The target was a putative beta-lactamase-inhibitor-like PepSY-like domain-containing protein from Chryseobacterium.

Target sequence: MKNFKKITRAFTLVFLLTAGLVFAQDRAISQNQLPKTAKTFLVTYFKNISVSSAIEDREIYGVDEYKVYLSNGSKIEFDRNGNWKEVDGEHQKLPYGFIPVPIKNYVAKSFPNTHITKIEKERWSYKAKLSNGVDLEFDKNGNFKRIDD

Starting minibinder sequence: MSIAERAEEFIPLLVEAKESIPFDGKDPAGKYRRLKASFKALLEERGLPPLSKDELNAVMARVMPIFAAFSKKGEEPSDEELEAELRKVLESA

Backbone model:
Amino acid sequence: MKNFKKITRAFTLVFLLTAGLVFAQDRAISQNQLPKTAKTFLVTYFKNISVSSAIEDREIYGVDEYKVYLSNGSKIEFDRNGNWKEVDGEHQKLPYGFIPVPIKNYVAKSFPNTHITKIEKERWSYKAKLSNGVDLEFDKNGNFKRIDD
Amino acid sequence: MSIAERAEEFIPLLVEAKESIPFDGKDPAGKYRRLKASFKALLEERGLPPLSKDELNAVMARVMPIFAAFSKKGEEPSDEELEAELRKVLESA
């Protein structure tokens, strides 16, 4: 019976190192583990659409964001407090109730016969994707800035 | 620079730029790009002070709803009608 003890020690060391790395990244969670604000958002704007999966992204100092995948193919990213950062309906029209009014109004006036299929909220801007594939940038107040080329 | 201070030089160029697009209710992003390029080229052709990228985008952001409204109707506006609408949004900038 050759070298089994030596192999076992080596595998133990490698296993501990790789196990530590895995716990520092993503974690699958249930819908009930989402922040209350995120759960309320889903019930309010995505009524009758089930959650397919939810992922908690962790950093060294705690939760960074939540990613939620819906049964209709939509994806939502929430910040650590459960406020939406990105809502991607893929090619579907988004529920408009959470979209800033100036953004909705400008798109309706300036880009008729389109609808918003994705919106991202950044610290100083919004980005919206239209049904024709065009990307738009707005300032933090929802005033149109440009087409993103 | 204030858009309102230069509105009187911008209005006739934007009226001329309407020739760069069809008023067919289609392709608003393509029309935005063509109008922007035509307006920029007309500024250069007339030897007028150029606009920075941000200034050009700010003018376009103000006027695009007007062009889109006429295009949605499917009717090319007269020069006088377009000038009147452009004046409303540029002189208040």

Every structure and binding outcome described here came from computation, not experiment.

The first mutant, R33H+P65S, was predicted to diminish binding greatly, and it yielded no reliable model of the complex. In the starting binder, R33 on helix 2 formed a salt bridge with target D149, and P65 on helix 3 lay against target Y106. Histidine is shorter than arginine and usually uncharged, while serine offers less nonpolar surface than proline, so either mutation could have been responsible. The starting sequence remained the working design.

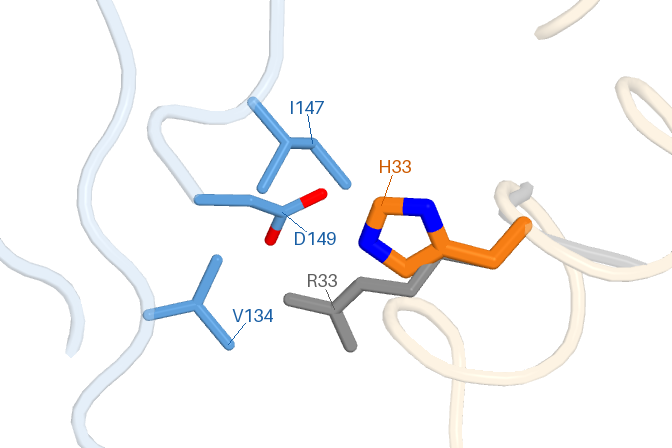
R33H overlaid on the earlier pose near V134, I147 and D149, with the old side chain gray, the new one orange and target residues blue. Only one of the repeated predictions is pictured each time, with dashes for its possible hydrogen bonds; the discussion ignores those that don't recur across predictions.

P28S alone was strongly disfavored by the calculation. The binder's P28, on helix 2, had rested against F111 and P112 in a target loop, whereas the serine mutant could not be placed with confidence. In this background, the proline's nonpolar ring may have been needed to seat the helix.

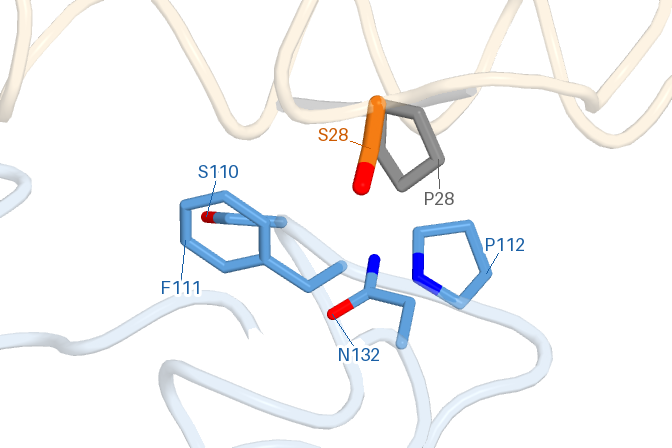
P28S overlaid on the earlier pose near target S110, F111 and P112.

With Y32W, predicted affinity decreased sharply. The binder's Y32, also on helix 2, had packed against target F144 and I147, and no dependable pose emerged with tryptophan. The larger ring system may have fitted this hydrophobic patch poorly, and it also lacked tyrosine's hydroxyl.

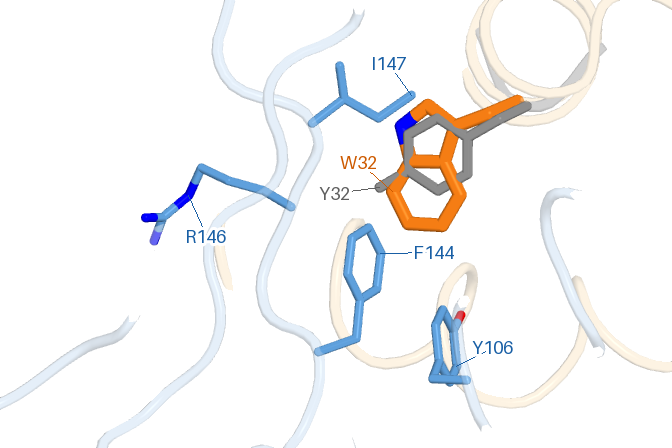
Y32W overlaid on the earlier pose near target Y106, F144 and I147.

Y32S+A68G underperformed badly in silico, again leaving the binding mode uncertain. It removed both the ring that met target F144 and I147 and the helix 3 methyl group that touched target S110. Lost packing was a plausible cause, though the two mutations could not be separated.

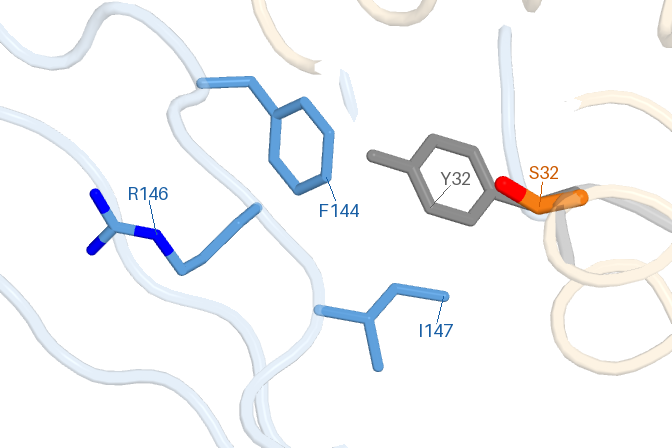
Y32S overlaid on the earlier pose near target F144, R146 and I147.

The predicted effect of N57D was positive. On binder helix 3, N57 had simply packed against target R146, but the similarly sized aspartate formed a salt bridge with it. Binder D54 already paired with that arginine, and the second carboxylate apparently outweighed a new, potentially repulsive approach of binder K53 to R146. This mutant became the working design.

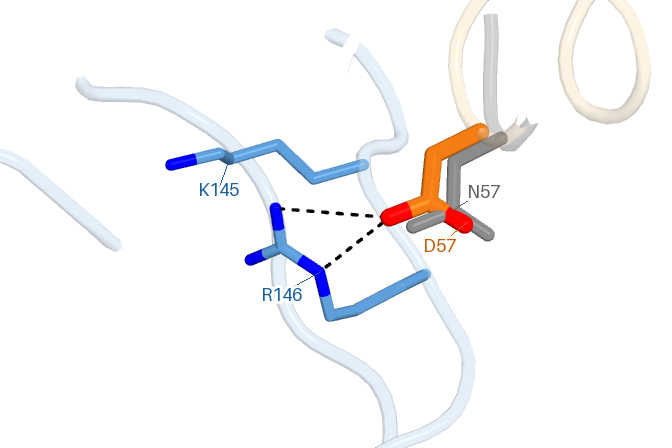
N57D beside target K145 and R146.

K72Q was predicted to boost binding and was also carried forward. The lysine, farther along helix 3, had only grazed target P112, whereas glutamine settled against it. A shorter, neutral side chain probably suited the uncharged proline ring better.

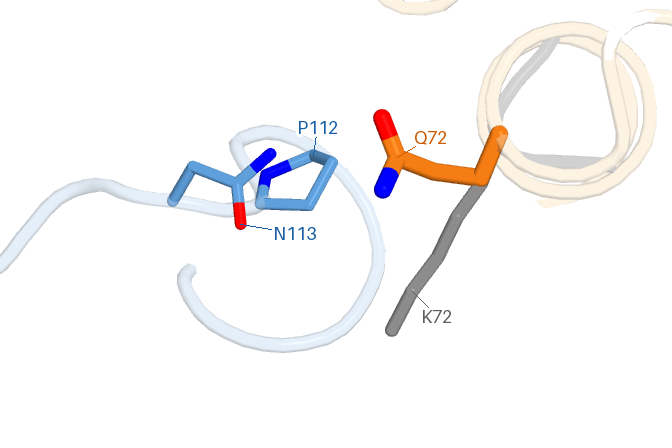
K72Q beside target P112 and N113.

P28I+Q72M lowered predicted affinity. Binder M72 kept the contact with target P112, but I28 merely brushed target S110, F111 and P112, where proline had packed against the latter two. This looser fit may explain the loss, although a cost from methionine could not be excluded.

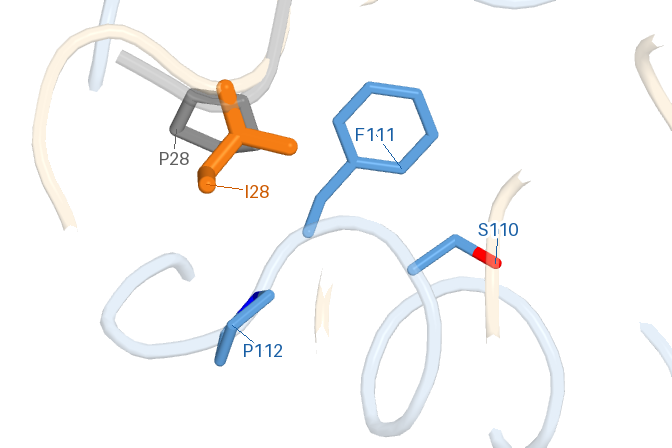
P28I beside target S110, F111 and P112.

P28S+M64F was favored by the calculation. Binder S28 formed a hydrogen bond to the backbone of target S110 and stayed against F111, though the contact with P112 was lost. On helix 3, M64 had by now made only glancing contact with target Y106 and S110, whereas F64 packed against S110 and F111.

Serine had fared very poorly on its own in the starting sequence, so its effect seemed to depend on context. F64, D57 or Q72 may have steadied a pose in which its hydrogen bond could form. Neither new mutation could be credited alone, and both joined the working design.

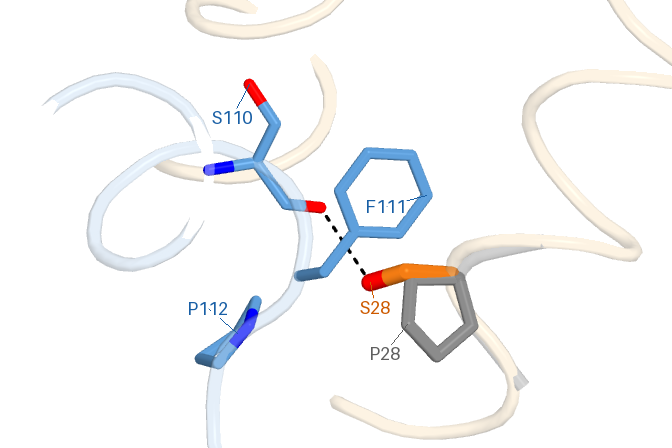
P28S beside target S110, F111 and P112.

D57Q had a negative predicted effect. The binder's glutamine still touched target R146 and formed a hydrogen bond with it, but the salt bridge was gone. Since aspartate had now outscored both neutral amides, its negative charge was the likely advantage.

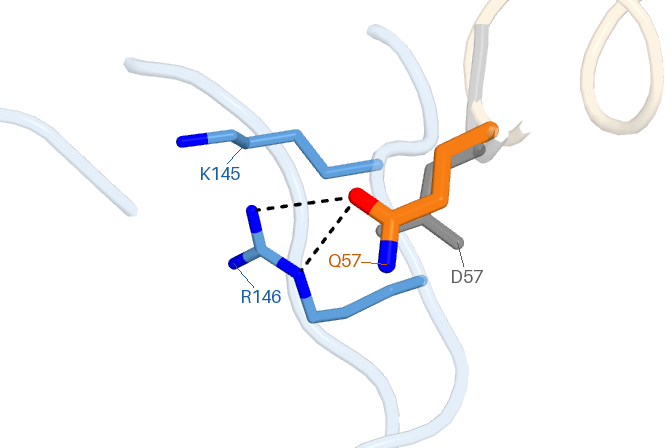
D57Q beside target K145 and R146.

Predicted affinity fell steeply with D57T+F64Y, for which no trustworthy pose was found. Threonine removed a charge that had paired with target R146, and tyrosine added a hydroxyl to the ring that had lain against target S110 and F111. Both were plausible liabilities, but their shares of the loss were unknown.

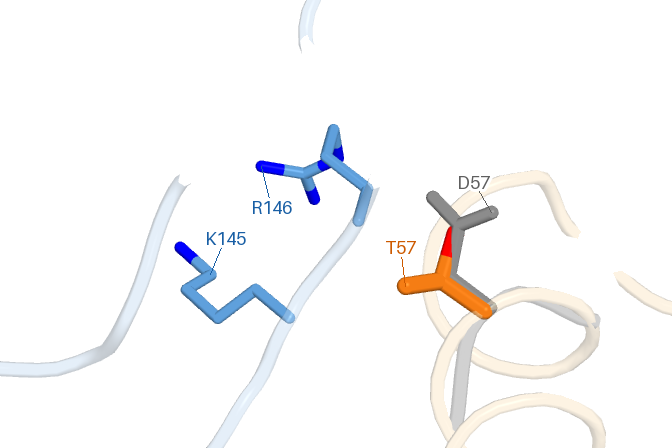
D57T overlaid on the earlier pose near target K145 and R146.

A68G alone underperformed the working design in silico. The binder's alanine had packed against target S110, while glycine only skimmed K109. The hydrogen bond from binder S28 to the S110 backbone also disappeared, suggesting that one methyl group helped position both binder helices. Glycine's flexibility may also have loosened helix 3.

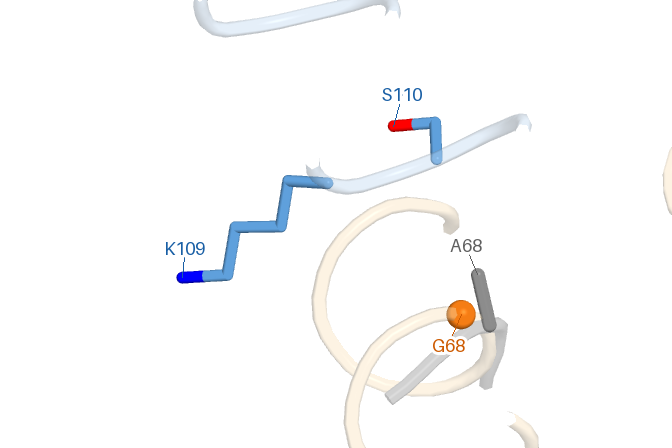
A68G beside target K109 and S110.

A61L was predicted to diminish binding. Like alanine, the leucine on binder helix 3 touched target F144 and made a backbone hydrogen bond to target Y106. It also packed against Y106, and binder K53 came to rest on target R146. The added contacts did not readily explain the decline, though crowding or the meeting of two positive side chains might have contributed.

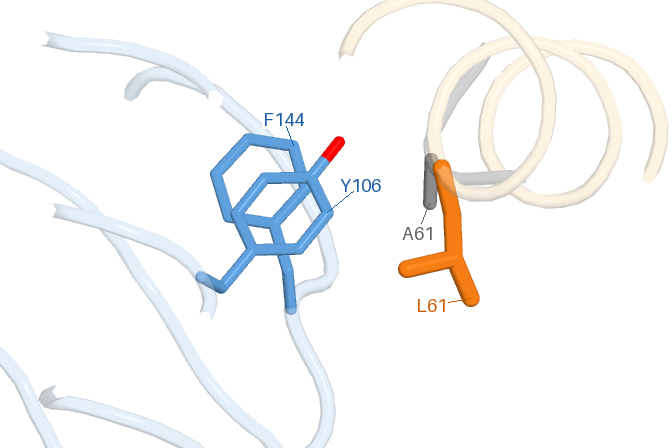
A61L beside target Y106 and F144.

The calculation heavily disfavored Y32F. The binder's phenylalanine packed against target F144 and I147 just as tyrosine had, so the contacts did not account for the result. The only chemical difference was the hydroxyl, which appeared to matter even though no target partner for it was identified.

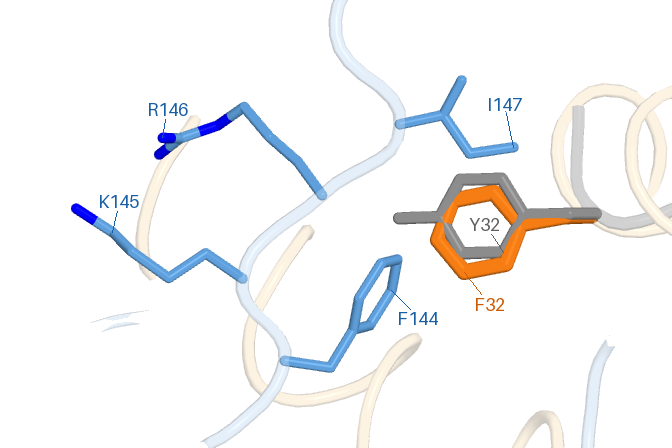
Y32F beside target F144, R146 and I147.

Y32F+P65G also had a strongly negative predicted effect and produced no credible complex. Besides deleting the hydroxyl, it removed the binder proline's contact surface for target Y106. Because Y32F was so costly alone, this mutant revealed little about position 65.

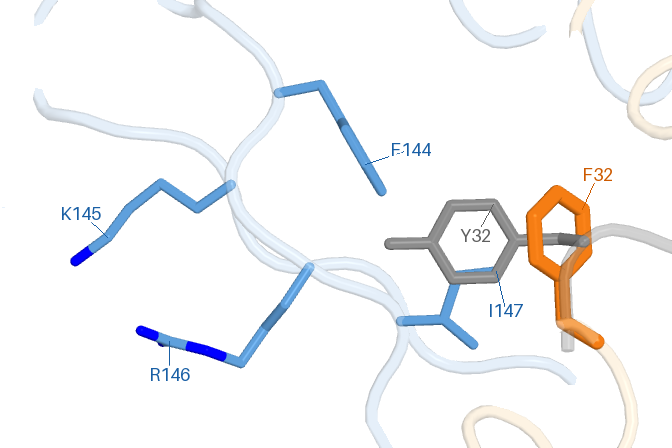
Y32F, from the double mutant, overlaid on the earlier pose near target F144 and I147.

A69K left predicted affinity essentially unchanged. Neither alanine nor lysine at this helix 3 position made a consistent contact with the target, which probably explained why the extra length and charge mattered so little. The working design kept A69.

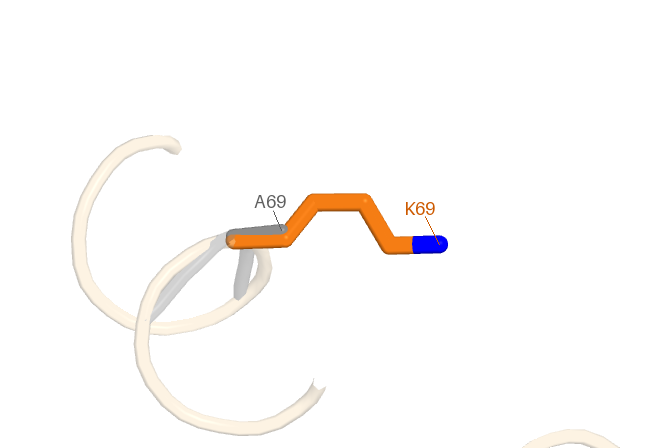
A69K, with no target residue close enough to be drawn.

The best design overall carried P28S+N57D+M64F+K72Q. It far outperformed the starting binder in silico, and its interface was predicted with confidence.

Final sequence: MSIAERAEEFIPLLVEAKESIPFDGKDSAGKYRRLKASFKALLEERGLPPLSKDELDAVMARVFPIFAAFSQKGEEPSDEELEAELRKVLESA

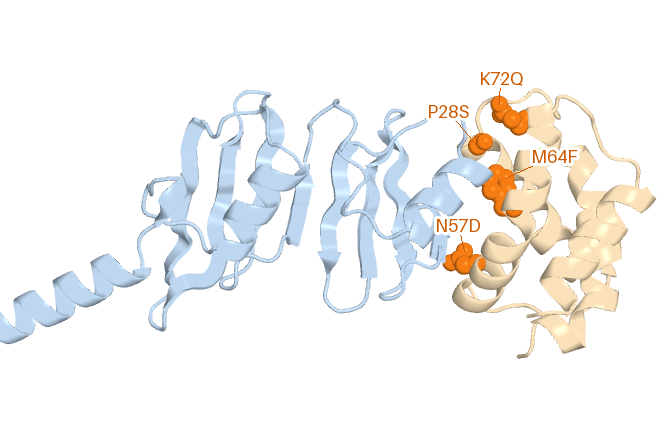
The final complex, with the target pale blue, the binder pale orange and the side chains that differ from the start as orange spheres.

The predictions favored a binder that met this target's positive R146 with carboxylates at positions 54 and 57 and placed tyrosine at position 32 against target F144 and I147. Along target S110, F111 and P112, they favored S28 together with F64, a small alanine at 68 and a neutral glutamine at 72. Alanine was preferred to leucine at 61, beside target Y106 and F144. Binder A29 on V134, R33 paired with D149 and P65 on Y106 completed the modelled interface, although none of these, nor D54, was tested individually.

The calculations argued against replacing Y32, even with another aromatic residue, and against neutralizing position 57, enlarging 61 or putting glycine at 68. They also cautioned against introducing S28 without the other mutations that accompanied it in the final design.